# Substitutions in a minibinder against a Halorientalis DNA-binding protein

The target was a DNA-binding protein from Halorientalis, possibly a single domain of it.

Target sequence: MGTIVEAQVPASEFALGDTVASVPDVSFEPVRTVSAGTERPLPFLWAAAPEFDRLDEALRADESTADVHRLVRDGNHVLYAVRWQSRVRALVQLVAVEDGTLLDARLHDDTWKLRVLFPEKAAMSSFYDTCRNYGLDIDVNRVNGLESVVRHGGTRLSPEQYEALSEALEADYYGVPRGSTLVELSDRLDVSHQAVSERLRRAHQSLIESSLHDGLTPDEPHP

Starting binder, 65 residues: SLAEYKRELREVLAGIVEAADNPDSPLFAARVQELKEMLASMRRRWNSPALDFVQDIIEDLDAQN

Predicted starting complex, target first:
Amino acid sequence: MGTIVEAQVPASEFALGDTVASVPDVSFEPVRTVSAGTERPLPFLWAAAPEFDRLDEALRADESTADVHRLVRDGNHVLYAVRWQSRVRALVQLVAVEDGTLLDARLHDDTWKLRVLFPEKAAMSSFYDTCRNYGLDIDVNRVNGLESVVRHGGTRLSPEQYEALSEALEADYYGVPRGSTLVELSDRLDVSHQAVSERLRRAHQSLIESSLHDGLTPDEPHP
Amino acid sequence: SLAEYKRELREVLAGIVEAADNPDSPLFAARVQELKEMLASMRRRWNSPALDFVQDIIEDLDAQN
Repeated sequence: MGTIVEAQVPASEFALGDTVASVPDVSFEPVRTVSAGTERPLPFLWAAAPEFDRLDEALRADESTADVHRLVRDGNHVLYAVRWQSRVRALVQLVAVEDGTLLDARLHDDTWKLRVLFPEKAAMSSFYDTCRNYGLDIDVNRVNGLESVVRHGGTRLSPEQYEALSEALEADYYGVPRGSTLVELSDRLDVSHQAVSERLRRAHQSLIESSLHDGLTPDEPHP
Repeated sequence: SLAEYKRELREVLAGIVEAADNPDSPLFAARVQELKEMLASMRRRWNSPALDFVQDIIEDLDAQN
């Protein structure tokens, strides 16, 4: 069964380490409609930065880039075409060797957040072991089954958050007037009142954030 | 075997990362040549589009220096 892994790696260990060290408050996200192939990984990136003259210079000087072209500016964002040096290309190929597919890679706060699809849980374990064997500092944050991701429209809900939200909808908790209370939900879920409240708040945050960032615009990075 | 292919490809890719991390090493050229020879050995035994891509990566690594 397919699995999506969310992981973090420092920019200094993957890509653009020199850039984020020299340009404050810069972030990057990929063009969402471009497949993350292994032959030319992350070929187009939206950048958000306080100024772009310094950014152009930093990107071209960065040891992880082989070629950088500014394509277009759209408000507070600039689209770059990037060709990566061999180290980055080889790292992305290591994901493919372990049967992973890099779906998304976002750079924020000097850390890349990666989303990788593995066809089997064993492939994910092999990938993690490979990273450890070669000293890559990868921190796995979340592991989601592919069916869960598809059912939730790509929303990053934990199973507990999804369950709480589903029960609340089923019990008409969000109705006006309400068809149930938080206490009634806590009884249905067999957890404390405080646990239900917390799960619902976290679920709401995830759904709101996902809904506000859904689409092709570059000005709202994923969390 | 598929397991042998993956193990050798992993070794080549890890070697590329290690060489790229040490571009000023006096051994850089020797490491790149070793990677080329490892890949050539693999290409004699397997026919895979991935090996063409890795060849390009090694050639670009060589051209960096």

The site centered on the target's helical stretch from S86 to E98, flanked by loop residues E39 and D99 and helical residues T130 and Y134. The binder met it with helices 1 and 3. All structures and binding effects here were computed rather than measured, and could be mistaken. Each mutant was compared with the working design, the best up to that point.

## 1. K6->D/L9->V

On binder helix 1, K6 formed a salt bridge with target D99, and L9 packed against target V97. Following K6->D/L9->V, the complex was predicted to be far less stable, and the pair was dropped. No reliable pose emerged. Aspartate may have repelled D99 and valine may have fallen short of V97, but their effects could not be separated.

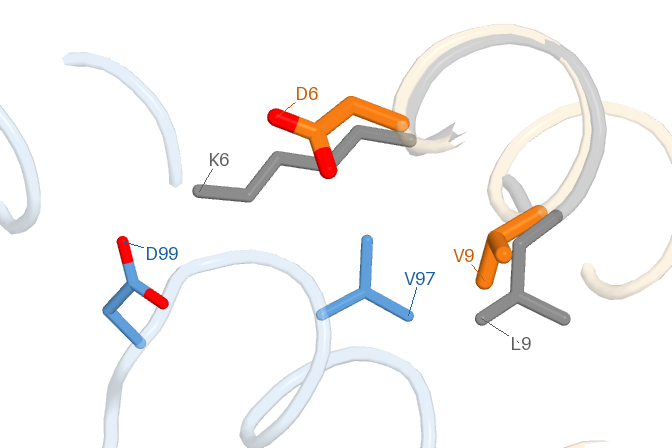
K6->D/L9->V laid onto the earlier pose near target V97 and D99, with old side chains gray, new ones orange and target residues blue. Throughout, dashed lines are the polar contacts of just the one model drawn; the text counts only contacts that most of the models share.

## 2. V17->Q

Binder V17, on helix 1, lay against target R87 and L91. My read on V17->Q was a large predicted loss in affinity, so valine stayed. The mutant had no convincing placement. A polar amide probably suited L91 and the hydrocarbon stem of R87 poorly.

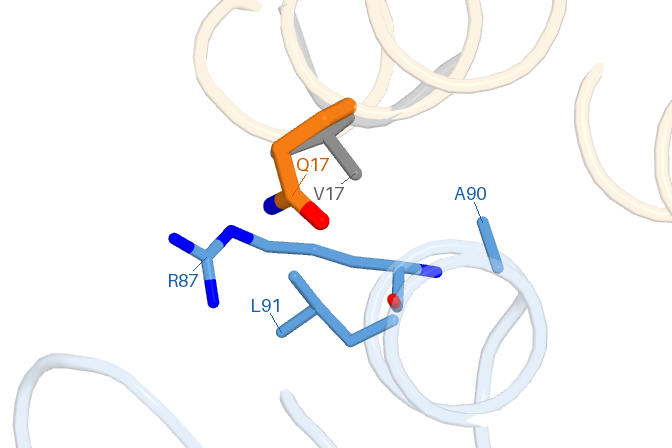
V17->Q laid onto the earlier pose near target R87, A90 and L91.

## 3. R10->S

Binder R10, on helix 1, paired with target E98 and rested on T130. Against the working design, R10->S tied on predicted binding and was not adopted. Serine only grazed target L94, V97, E98 and Y134. Elsewhere, binder K6 gained packing on V97, and binder D60 lost its salt bridge to target R83. The E98 pairing seemed dispensable, perhaps because water competes well for exposed charges.

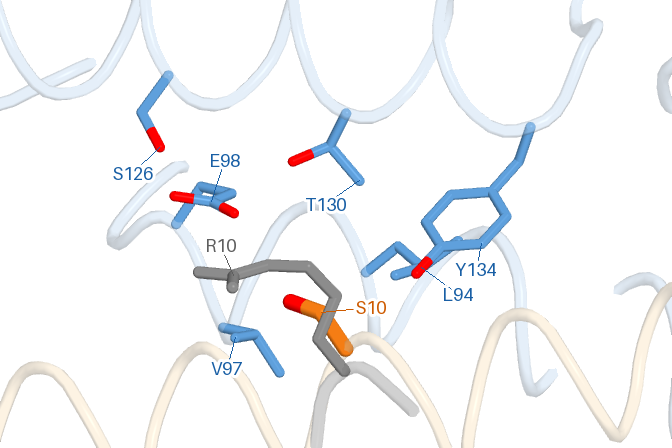
R10->S with target L94, V97, E98, T130 and Y134.

## 4. I57->F

Binder I57, on helix 3, packed against target S86 and R89 and made a backbone hydrogen bond to S86. With I57->F, computed binding came out far weaker, and the mutant was discarded. It lacked a credible pose, possibly because the rigid ring could not fit so close to the target helix.

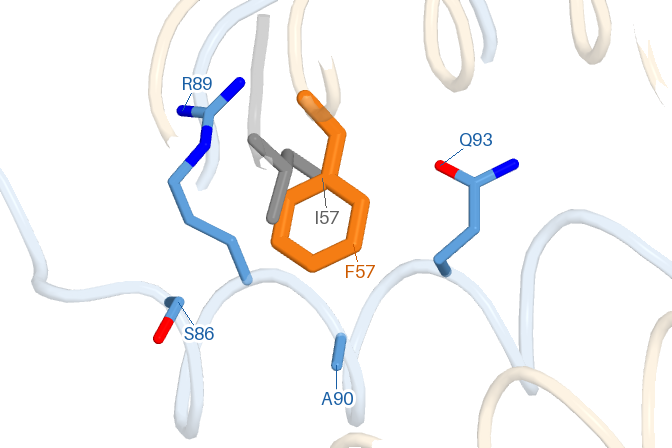
I57->F with target S86, R89, A90 and Q93.

## 5. I57->A

The same binder isoleucine, lying against target S86 and R89, became alanine. Following I57->A, the modelled complex was much less stable, so isoleucine remained. No pose was trustworthy. Alanine could still form backbone hydrogen bonds, which suggested that the side chain's packing mattered.

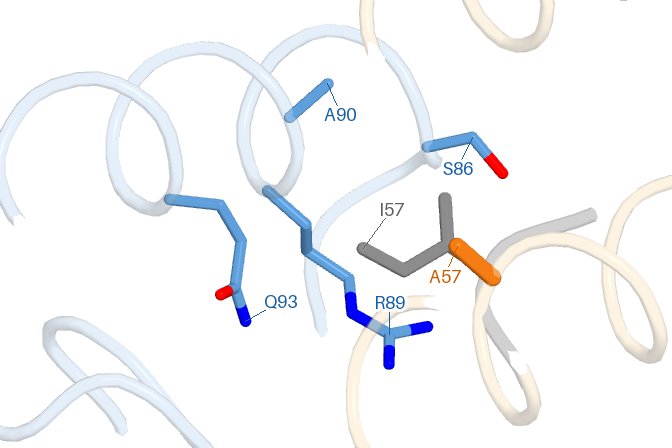
I57->A with target S86, R89, A90 and Q93.

## 6. V17->M

Binder V17, which contacted target R87 and L91, became methionine. I read V17->M as no real difference in predicted affinity, and it was not carried forward. Methionine kept both contacts. Binder K6 gained packing on target V97, binder R10 reached target L94 and hydrogen-bonded to S126, and the binder's D60 lost its bridge to R83. Since glutamine is similar in size, nonpolar character appeared to matter more here than length.

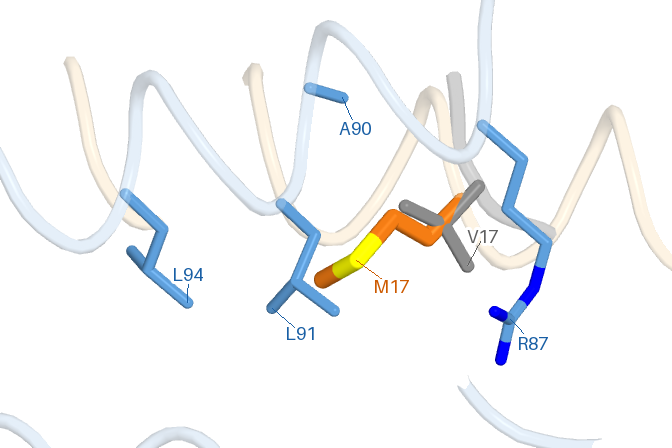
V17->M with target R87, A90, L91 and L94.

## 7. I57->Y

Tyrosine replaced binder I57 beside target S86 and R89. Against the working design, I57->Y lost heavily on predicted binding and was set aside. No dependable pose was found. Together with phenylalanine and alanine, this pointed to a space that needed filling but could not take a ring.

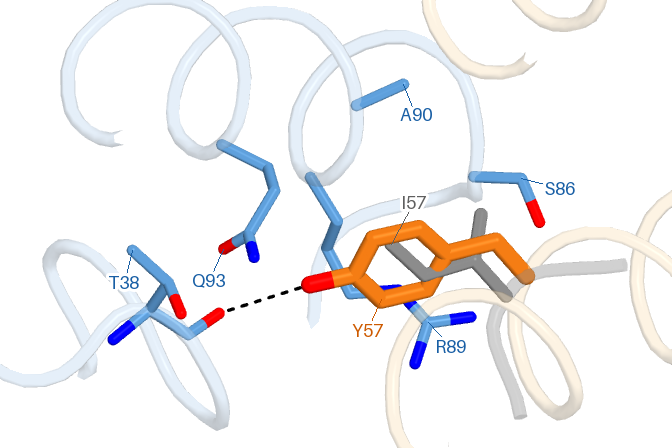
I57->Y with target T38, S86, R89, A90 and Q93.

## 8. R10->N/A20->T

On helix 1, binder R10 contacted target E98 and T130, while binder A20 sat against target R87. With R10->N/A20->T, expected binding came out far weaker, and neither was kept. The binder could not be placed reliably. Because serine had been tolerated at position 10, crowding by threonine was a plausible cause, although asparagine, a poor helix former, could also have contributed.

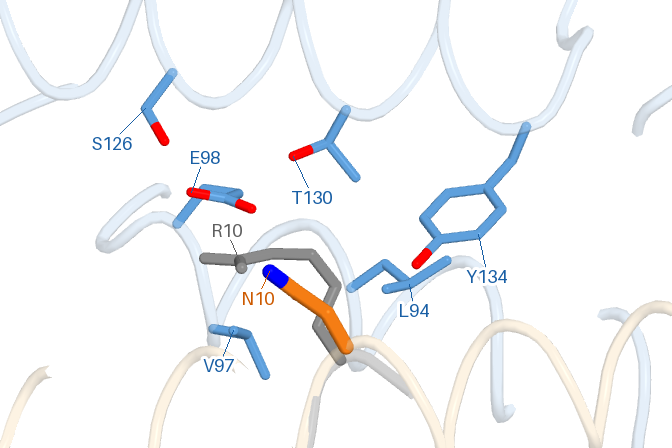
R10->N laid onto the earlier pose near target L94, E98, T130 and Y134.

## 9. D21->Y

Binder D21, at the end of helix 1, packed against target R87 and formed a salt bridge with it. Following D21->Y, the complex was predicted to be less stable, so aspartate stayed. Tyrosine touched target R87 and E13 and hydrogen-bonded to the E13 backbone. Binder V17 shifted from R87 to target A90, while binder I16 and D60 lost target S86 and R83, respectively. The new contacts apparently did not repay the lost charge pairing and disturbed packing.

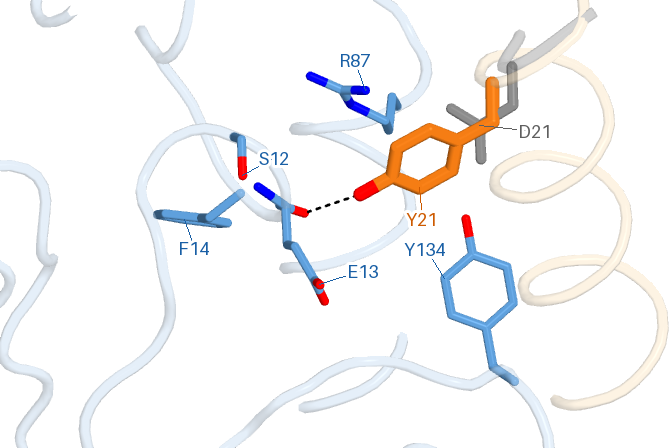
D21->Y with target S12, E13, F14, R87 and Y134.

## 10. F53->I

Binder F53, on helix 3, leaned on the target's loop residue E39. My read on F53->I was a large gain in predicted affinity, and it became the working design. Isoleucine kept E39 and added packing on target Q93, while binder K6 gained target V97. The compact, branched side chain may have let the binder seat better between loop and helix.

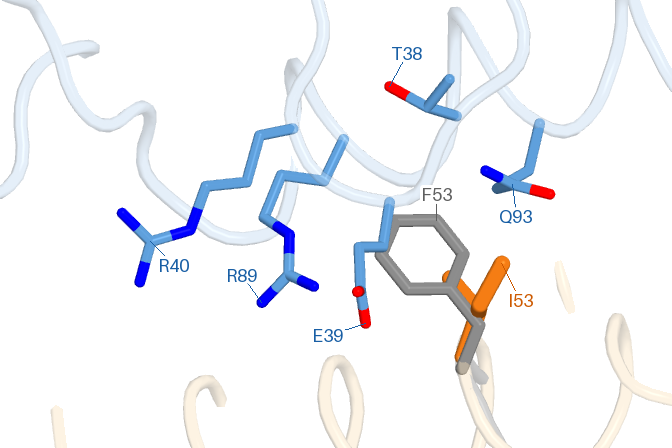
F53->I with target T38, E39, R40, R89 and Q93.

## 11. I16->Y

Binder I16, on helix 1, rested on target A90. Against the working design, I16->Y lost badly on computed binding and was rejected. There was no well-defined pose. The small A90 lets a partner helix approach closely, and tyrosine probably needed more room than was available.

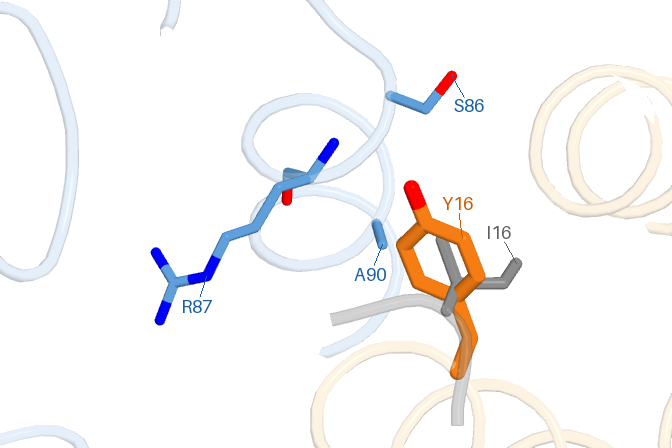
I16->Y with target S86, R87 and A90.

## 12. E11->A/I16->S

On helix 1, binder E11 only brushed target Y134, and binder I16 covered target A90. With E11->A/I16->S, predicted binding came out much weaker, and the pair was dropped. Alanine made no lasting target contact, and serine scarcely reached A90. Binder V17 and I57 picked up A90, but binder L13 lost target V97, and binder L61 lost its backbone hydrogen bond to target S86. Reduced nonpolar packing at position 16 seemed the likelier cause, though it was not isolated.

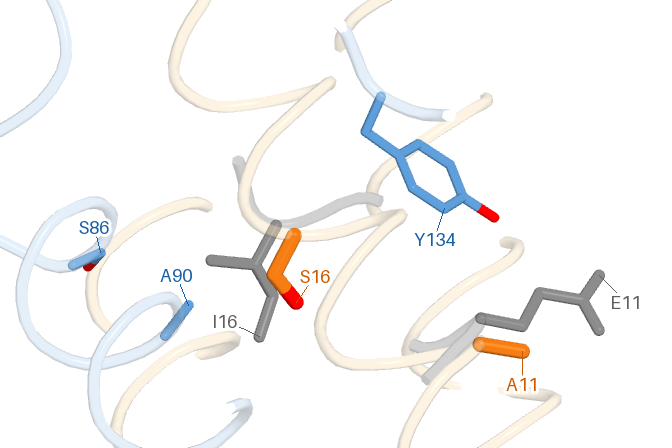
E11->A/I16->S with target S86, A90 and Y134.

## 13. L13->F/V17->L

Binder L13, in the middle of helix 1, packed against target A90, Q93, L94 and V97, and binder V17 met target R87 and L91. Following L13->F/V17->L, the modelled complex was far less stable, so both were discarded. No pose could be trusted. Methionine's tolerance at 17 made crowding at 13 a reasonable guess, but the less flexible leucine could not be cleared.

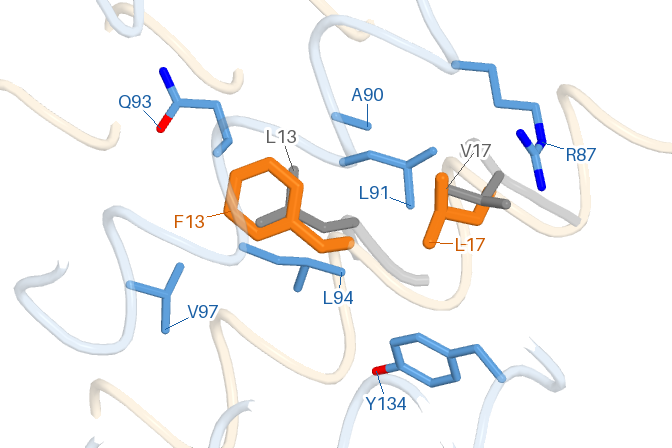
L13->F/V17->L with target R87, A90, L91, Q93, L94 and V97.

## 14. K6->T

Binder K6 now packed on target V97 as well as pairing with D99. I read K6->T as a predicted loss in affinity, and lysine was retained. Threonine made only glancing contact with V97 and no salt bridge. Lysine's reach and positive charge both probably helped, consistent with mutant 1.

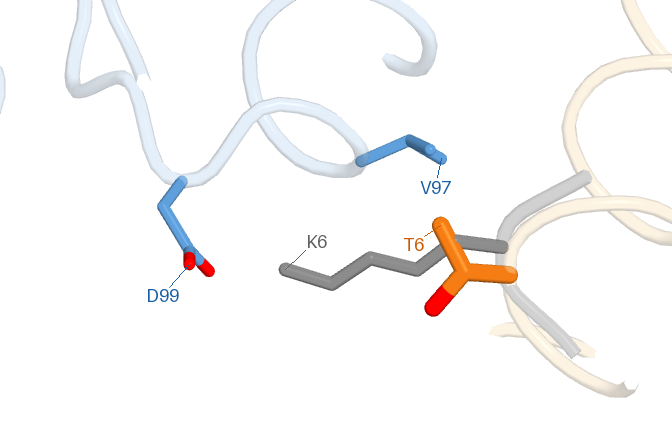
K6->T with target V97 and D99.

## 15. A14->I/R43->K

Binder A14, on helix 1, touched target Y134, whereas binder R43, on helix 2, had no persistent target contact. Against the working design, A14->I/R43->K won on predicted binding, and both were carried forward. Isoleucine packed on target L94 as well as Y134, while lysine stayed off the interface. Fuller coverage of that nonpolar patch was a plausible reason, but neither substitution was tested alone.

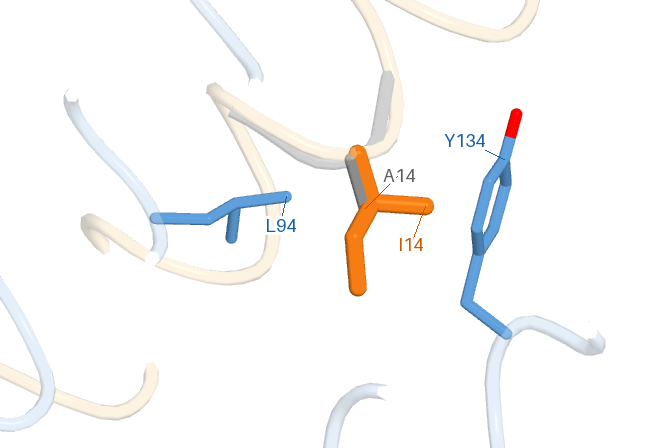
A14->I with target L94 and Y134.

## 16. P23->L

Binder P23, in the loop after helix 1, had no steady contact with the target. With P23->L, computed binding came out stronger, and the substitution was kept. Leucine made no steady contact either, so the contacts did not explain the gain.

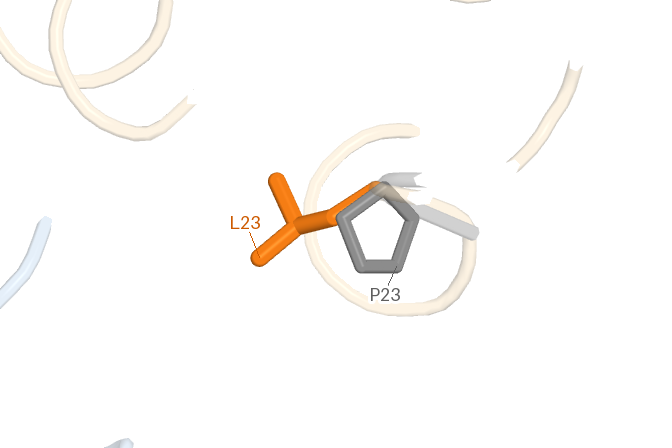
P23->L, with no target residue close enough to be drawn.

## The final design and what the target favored

The best design carried A14->I/P23->L/R43->K/F53->I. It was predicted to bind far better than the start, with a confidently modelled interface.

Final sequence: SLAEYKRELREVLIGIVEAADNLDSPLFAARVQELKEMLASMKRRWNSPALDIVQDIIEDLDAQN

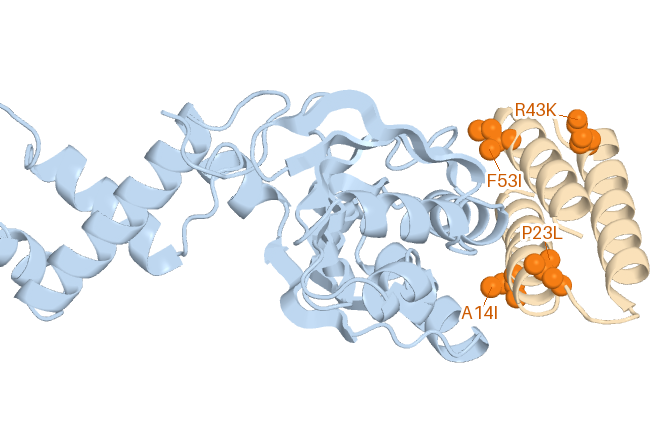
The final complex, with the target pale blue, the binder pale orange and side chains that differ from the start as orange spheres.

The predictions favored medium-sized aliphatic side chains along the target helix. Binder L9, L13, I16 and V17 covered the stretch from target S86 to V97, with methionine tolerated at 17. On helix 3, they favored isoleucine at 57 against target S86 and R89, and at 53 against E39 and Q93. Isoleucine at 14, beside target Y134, and leucine at loop position 23 also belonged to improved designs.

Around this core, the predictions favored lysine at binder position 6 for target D99 and V97, and aspartate at 21 for target R87. Binder R10 could give way to serine with no clear change. Binder D56 and D60 paired with target R89, and binder L61 and Q64 engaged S86, but these were never varied.

The predictions argued against aromatic rings at binder positions 16, 21, 53 and 57, alanine at 57, glutamine at 17 and threonine at 6. Shrinking 9 or 16 and enlarging 13 or 20 also looked risky, although that evidence came only from paired substitutions.